Side-chain swaps in a nanobody against a Bacillales PAS domain-containing protein

The target, a PAS domain-containing protein from Bacillales: MVDIKLTCVPLRSGEQTIGGLVTLERLERPMHIISVFSTDGVFTYISPTVTPLLGYLPEEVIGKPSAAFNHPDEIMQLVEFRGLSYIERDSVRFIGRVRHKNGEYRLYETTSEYVRDESGEIVQTICIGRDITGLRQAEGR

The starting nanobody, numbered sequentially along its chain: QVQLVESGGGLVQAGGSLRLSCAASGFTDSDHDGYWYRQAPGKEREWVAAIFGDTDEEEYADSVKGRFTISRDNAKNTVYLQMNSLKPEDTAVYYCYVVDTGEYWGQGTQVTVSA

Backbone model:
């Protein structure tokens, strides 16, 4: 519910800009969850889209590790992912099952980008997750 | 500070039963998620069972479904794994793992199932 296209159109008289028209367009249904993790691997931010997509209020998520919401069979991969062990890359991509508040699992593709301080150490991780459950089922094989 | 102590491991014949316990201390919240993992020699650690703190819903790996039961006693802050119909392939070090505001691992308890 949060993806909005903003378009600004200048109104001109000759070379002089005399005003503007601003349009707001809702481009699509919410498709992404944006989140931020501390170096300890806990959520410090999650976008409100988590509610329509996964059923949680943001305050139910903040302060918890991502492992609390992932399928247990994938937790060892998540530990490696948060360990930042091959930090030569600026981003990584993870596909895994995320538990909806109703108990169902949704398949999520998550791209993570690292935020570094002046010494090059990672201080935060910014993630964009997309529910791909329907895409996998529609492809069938 | 959160600490986990596993107990209940040992040597048992195939077809037998064991009950593992994971006593937790130092939690600020009584409704934590609890997990059991296991690691056989030379293999990667694998998930066995989970119990979720909010709902008490249980999930199991396919290899143990119907034989193992995870449970929890909030008054004792303890997670249990009842293991029935044990097989030699269940031989492993079993690890308790707990999630609330942090992630915590136990030191492990050995389970050995003789043929």
């Amino acid at each position: 519910m949060v993806d909005i296209k903003l378009t600004c159109v200048p109104l001109r008289s000759g070379e002089q800009t005399i005003g503007g028209l601003v349009t707001l367009e809702r481009l699509e249904r919410p498709m992404h969850i944006i989140s931020v993790f501390s170096t300890d691997g806990v959520f410090t931010y999650i976008s409100p889209t988590v509610t329509p997509l996964l059923g949680y209020l943001p305050e139910e998520v903040i302060g918890k590790p991502s492992a609390a919401f992932n399928h247990p069979d994938e937790i060892m991969q998540l530990v490696e992912f948060r360990g930042l062990s091959y930090i030569e890359r600026d981003s990584v991509r993870f596909i895994g099952r995320v538990r909806h508040k109703n108990g169902e699992y949704r398949l999520y593709e998550t791209t993570s980008e690292y935020v570094r301080d002046e010494s090059g150490e990672i201080v935060q991780t910014i993630c964009i997750g997309r529910d791909i459950t329907g895409l996998r089922q529609a492809e069938g094989r | 500070q959160v600490q986990l102590v596993e107990s209940g491991g040992g040597l048992v014949q195939a077809g037998g039963s064991l009950r593992l316990s994971c006593a937790a201390s130092g939690f600020t919240d009584s409704d934590h998620d609890g997990y059991w993992y296991r690691q056989a020699p030379g293999k990667e650690r694998e998930w066995v069972a989970a119990i979720f703190g909010d709902t008490d819903e249980e999930e199991y790996a396919d290899s143990v479904k119907g034989r193992f039961t995870i449970s929890r006693d909030n008054a004792k802050n303890t997670v249990y794994l009842q293991m029935n119909s044990l097989k030699p392939e269940d031989t492993a070090v079993y690890y308790c793992y707990v999630v609330d505001t942090g992630e915590y691992w136990g030191q492990g308890t050995q389970v050995t199932v003789s043929a």

All structures and outcomes here are computed predictions, and none has been tested by experiment.

The first mutant, Y35D+F52M, is a far poorer predicted binder than the starting design, which serves as the template. In the template, Tyr35 of CDR1 rests against the target's Pro72 and Ile75, and Phe52 of CDR2 lies against the target's Arg99. The mutant cannot be placed reliably, so its contacts are unknown. Losing two aromatic rings and putting a charge beside nonpolar residues could both be costly.

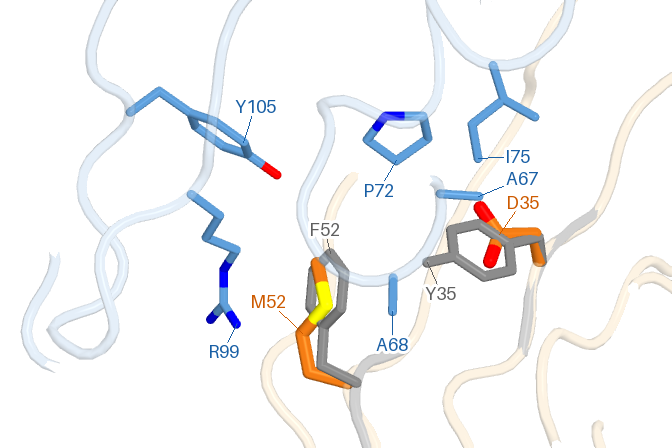
Y35D+F52M laid onto the template's pose near the target's Pro72, Ile75 and Arg99, with old side chains gray, new ones orange and target residues blue. In every panel, a dashed line is a polar contact in that particular model; the text follows the consensus of the predictions, so the two can differ.

With F52I alone, predicted affinity decreases sharply. Ile52 only grazes the target's Arg99, and new contacts elsewhere, including a salt bridge from the binder's Asp33 to that arginine, do not compensate. A flat ring probably covers an arginine side chain better than a short, branched group can.

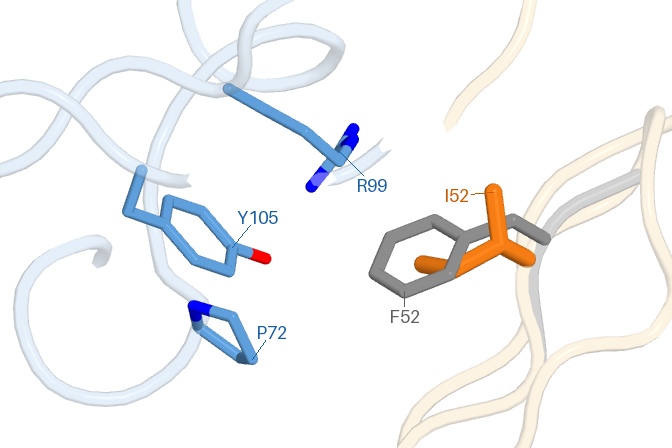
F52I beside the target's Pro72, Arg99 and Tyr105.

D54M+D100T is a better predicted binder and becomes the template. Position 54 in CDR2 has no stable contact before or after, and position 100 in CDR3 only brushes the target's Lys64 and Pro65 in both designs. The binder's Phe52 now also reaches the target's Pro72, but contacts at the swapped sites do not explain the gain, and neither swap can be credited alone.

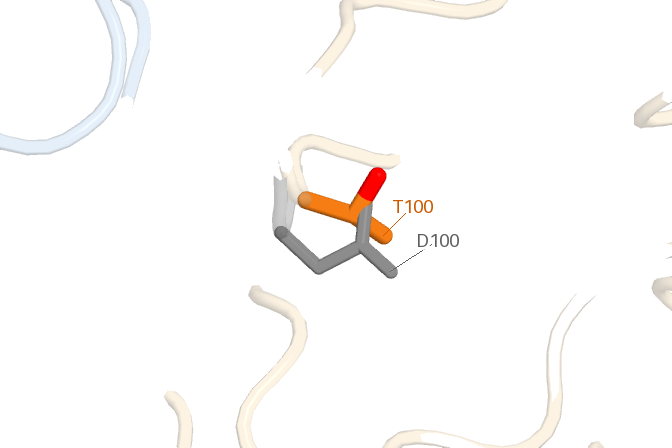
D100T, with no target residue near enough to be drawn.

F52V+Y97I brings a large decrease in predicted affinity. The template's Phe52 meets the target's Pro72 and Arg99, while Tyr97 in CDR3 leans on the target's Ile75. No dependable pose emerges for the mutant. Both replacements are smaller and branch near the backbone, so they may fall short of these surfaces.

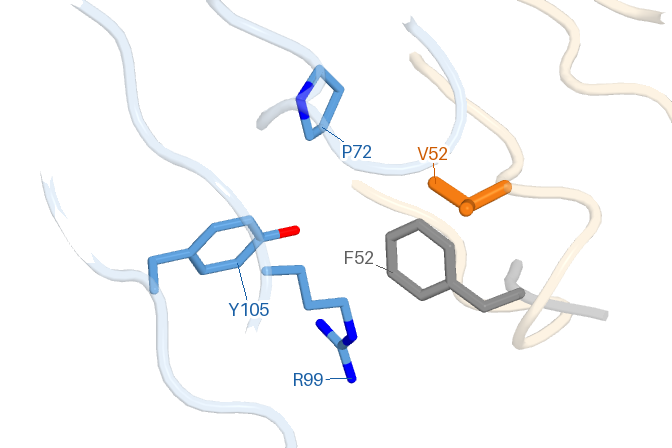
F52V near the target's Pro72, Arg99 and Tyr105.

D33Y+F52L is also a much poorer predicted binder. In CDR1, Tyr33 presses against the target's Ala68, which Asp33 scarcely reached. Leu52 keeps the contact with the target's Arg99 but gives up Pro72. This fits a preference for a ring at 52, although the bulky tyrosine may share the blame.

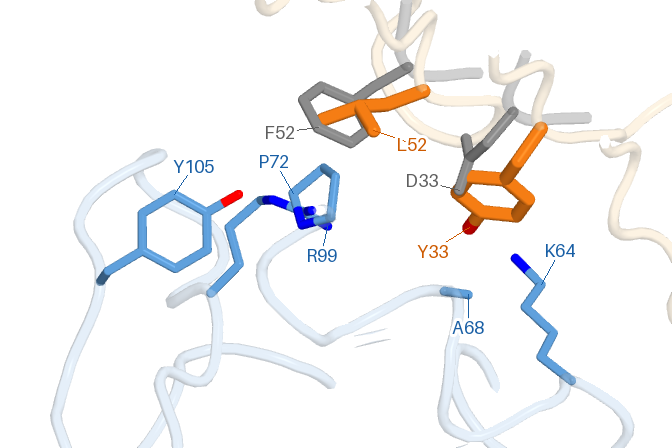
D33Y+F52L with the target's Ala68, Pro72 and Arg99.

Predicted affinity increases with D33N, and this mutant becomes the template. Asp33 made only glancing contact with the target's Ala68 and Arg99, whereas Asn33 forms a hydrogen bond to the Ala68 backbone. Asparagine is about the size of aspartate, but its neutral amide can donate a hydrogen bond, which likely suits this spot. The binder's Asp31 also gains a salt bridge to the target's Lys64.

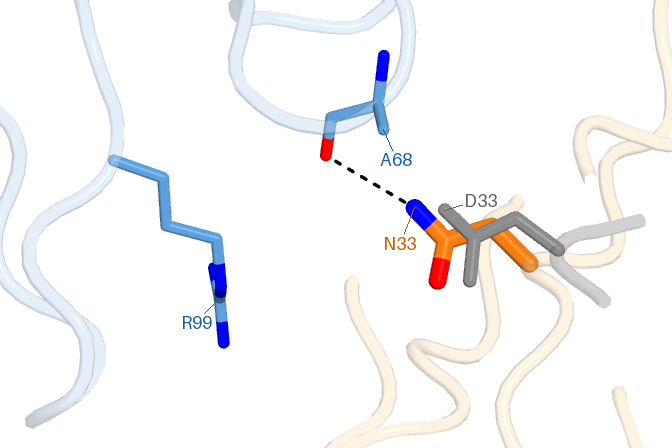
D33N next to the target's Ala68 and Arg99.

For E59W+V99Y, predicted affinity decreases steeply. The template's Glu59, in CDR2, forms a salt bridge with the target's Arg99 and both hydrogen bonds to and rests on its Tyr105. The binder's Val99, in CDR3, sits against the target's Pro65, Ala67 and Ala68. The mutant's placement is too uncertain to read, but two large rings could remove the polar bonds and crowd a close fit.

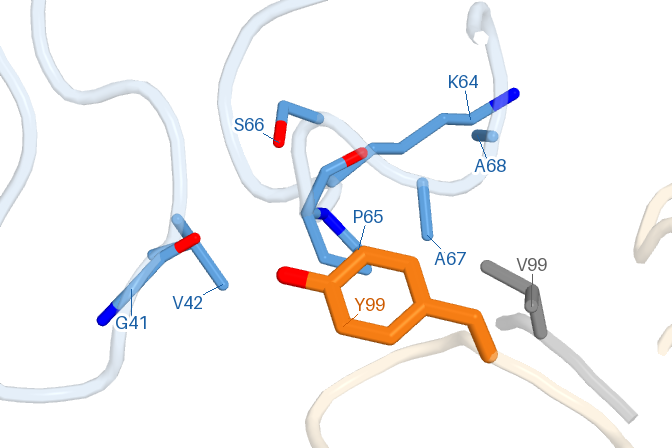
V99Y laid onto the template's pose by the target's Pro65, Ala67 and Ala68.

A50G+V99I leaves predicted affinity about the same, and the template stays. Ile99 touches the same three target residues as valine, suggesting room for one more carbon. In CDR2, Gly50 loses alanine's faint contact with the target's Pro72. The binder's Phe52 and Met54 pick up contacts, while its framework Arg45 leaves the target's Met76, with no net benefit.

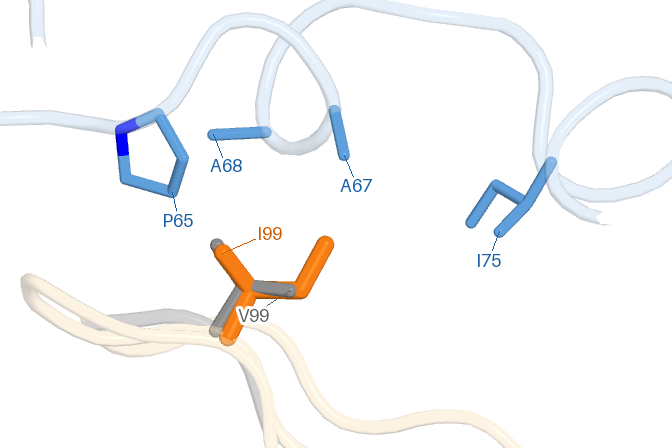
V99I among the target's Pro65, Ala67, Ala68 and Ile75.

D31E+Y35I makes a poorer predicted binder. Glu31 preserves the salt bridge to the target's Lys64, but Ile35 holds only Pro72 where tyrosine also covered Ile75. The binder's Glu57 and Glu59 lose their salt bridges to the target's Arg99 as well. The shorter reach at 35 is a plausible cause, though the swaps are not separated.

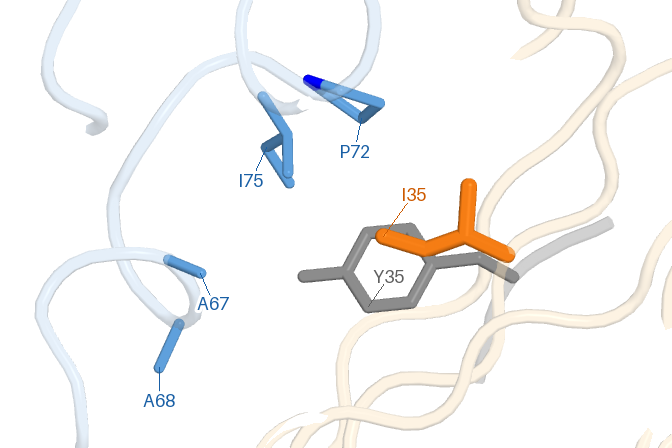
Y35I near the target's Pro72 and Ile75.

Predicted affinity decreases greatly with E59M+V99M. Met59 lies on the target's His71 and Tyr105 but cannot supply glutamate's salt bridge or hydrogen bond. Met99 keeps valine's partners and adds the target's Ile75, while the binder's Glu103 loses its contacts with Pro65, Ala67 and Arg82 of the target. The added nonpolar contact apparently does not repay these losses.

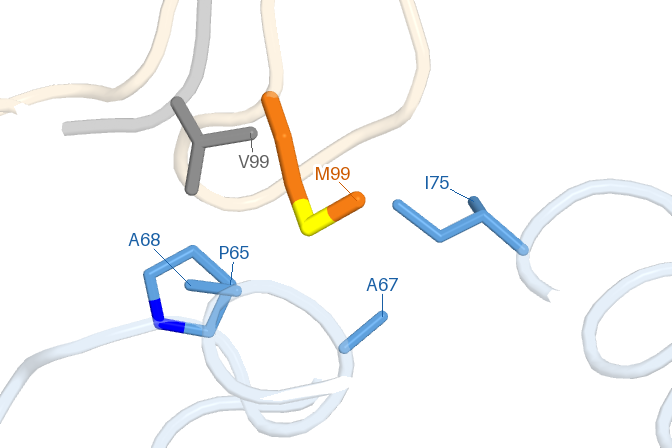
V99M with the target's Pro65, Ala67, Ala68 and Ile75.

The CDR3 mutant T101Y+G102L is a far poorer predicted binder. Thr101 and Gly102 only skim the target, around its Val42, Gly63 and Pro65. Tyr101 now rests on the target's Gly63, and Leu102 just reaches its Asp40. These contacts say little about so large a loss. The loop may need small residues here, or the backbone freedom of glycine.

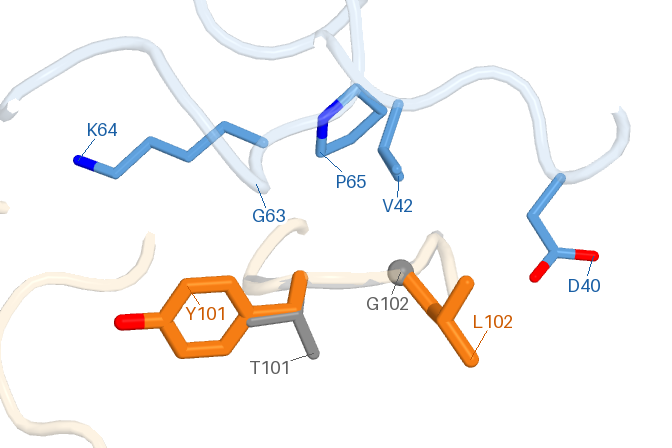
T101Y+G102L near the target's Asp40, Val42, Gly63 and Pro65.

M54D+E57S produces no appreciable change in predicted affinity and is not kept. In the current template, Met54 touches the target's Tyr56 and Glu60, and Glu57 in CDR2 pairs with the target's Arg99. Neither new residue holds a lasting contact, and the binder's Glu59 also lets go of Arg99. These interactions seem dispensable, unless the swaps offset each other.

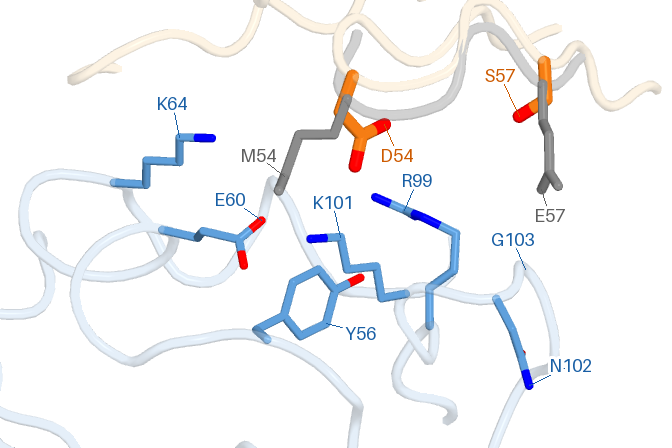
M54D+E57S with the target's Tyr56, Glu60 and Arg99.

With F52W+E59M, predicted affinity decreases. Trp52 retains a ring against the target's Arg99 and adds Pro72, while Met59 again trades polar bonds for packing on the target's His71 and Tyr105. The binder's Glu103 also loses its salt bridge to the target's Arg82. The loss is milder than in the other mutants at 52, which hints that tryptophan is the more tolerable substitute, but the accompanying swaps differ.

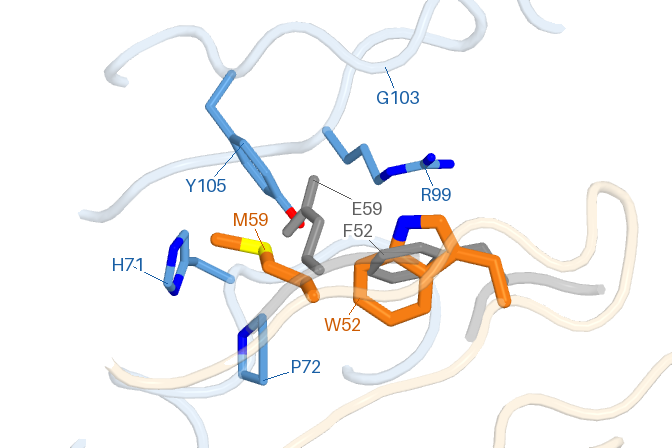
F52W+E59M beside the target's His71, Pro72, Arg99 and Tyr105.

N33D+Y97D is a much poorer predicted binder. Returning to Asp33 removes the hydrogen bond to the target's Ala68, and Asp97 loses tyrosine's hold on the target's Ile75. The nanobody shifts position, and its Glu57 and Glu59 part from the target's Arg99. One swap undoes a known predicted gain, and the other probably adds to the cost by offering a short, charged group to a hydrophobic residue.

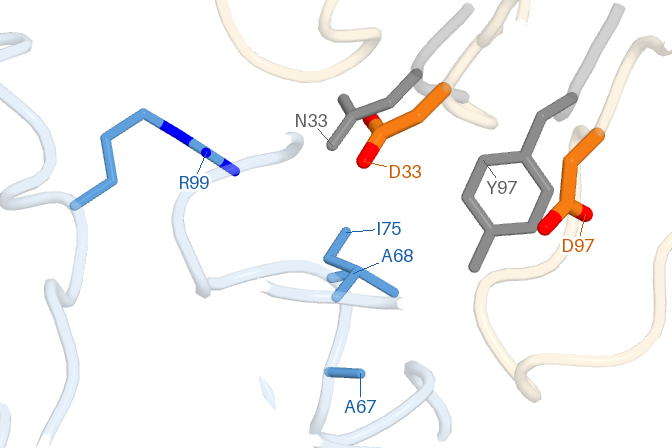
N33D+Y97D near the target's Ala68, Ile75 and Arg99.

T100K on its own decreases predicted affinity. Like threonine, Lys100 only brushes the target's Lys64 and Pro65, and it now grazes Gly63 too. The contacts offer no clear explanation. Repulsion from Lys64 is possible, but aspartate here belonged to a poorer design too, so simple charge pairing is not established.

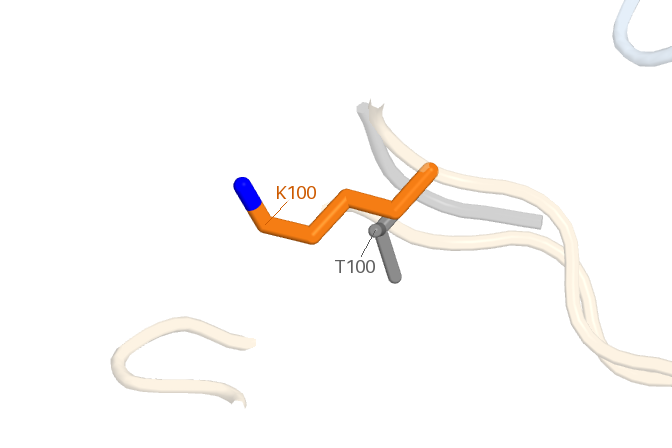
T100K, with no target residue close enough to appear.

Predicted affinity increases with E57S+Y97M, which becomes the template. Ser57 gives up the salt bridge to the target's Arg99, as does the binder's Glu59. Met97 keeps the contact with the target's Ile75, so a flexible nonpolar chain appears able to replace the ring. The binder's Met54 gains the target's Lys64, and its Glu103 moves from the target's Pro65 to Val79. E57S earlier appeared in a neutral pair, which points toward Met97 without isolating it.

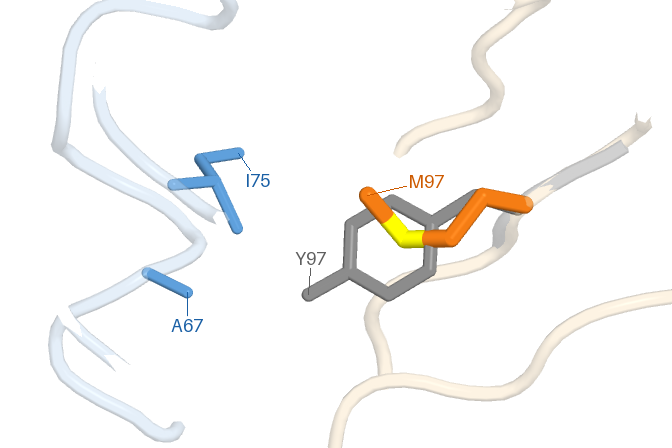
Y97M by the target's Ala67 and Ile75.

The best design overall carries D33N+D54M+E57S+Y97M+D100T. It is a far better predicted binder than the starting nanobody, and its interface is modelled with confidence.

Its sequence: QVQLVESGGGLVQAGGSLRLSCAASGFTDSDHNGYWYRQAPGKEREWVAAIFGMTDSEEYADSVKGRFTISRDNAKNTVYLQMNSLKPEDTAVYYCMVVTTGEYWGQGTQVTVSA

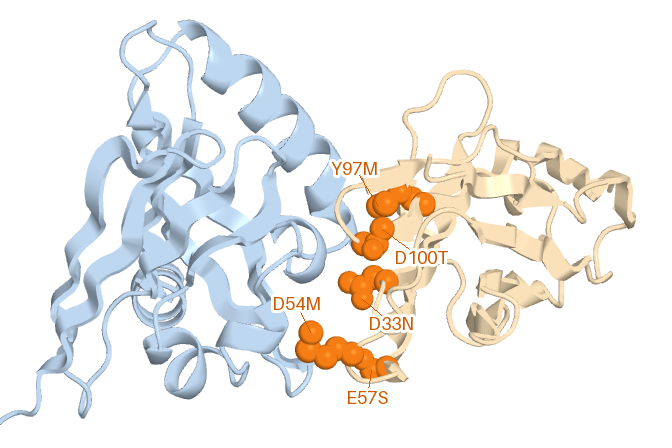
The final complex, with the target pale blue, the nanobody pale orange and the changed side chains as orange spheres.

The predictions favor aromatic and nonpolar cover over the target's helical surface. The binder's Tyr35 spans Pro72 and Ile75, and Met97 also meets Ile75. At binder position 99, a compact valine, or perhaps isoleucine, suits the target's Pro65, Ala67 and Ala68. Framework residues complete the patch: Tyr37 bonds to the backbone of the target's Pro72, Trp47 covers His71, Pro72 and Asp73, and Tyr37, Arg45 and Trp105 meet Met76. These framework positions were never varied, so their preferences remain unknown.

Around this patch, the predictions favor phenylalanine at 52 against the target's Arg99, asparagine at 33 for the backbone of its Ala68, and glutamate at 59 for its Tyr105. The binder's Asp29 and Asp31 pair with the target's Lys64, whereas salt bridges to Arg99 and the packing of Met54 appear optional. Isoleucine at 52 and lysine at 100 are each disfavored alone. Paired swaps also warn against other nonaromatic residues at 52, aspartate at 35 or 97, hydrophobic residues at 59, tyrosine or methionine at 99, and bulk at 101 and 102.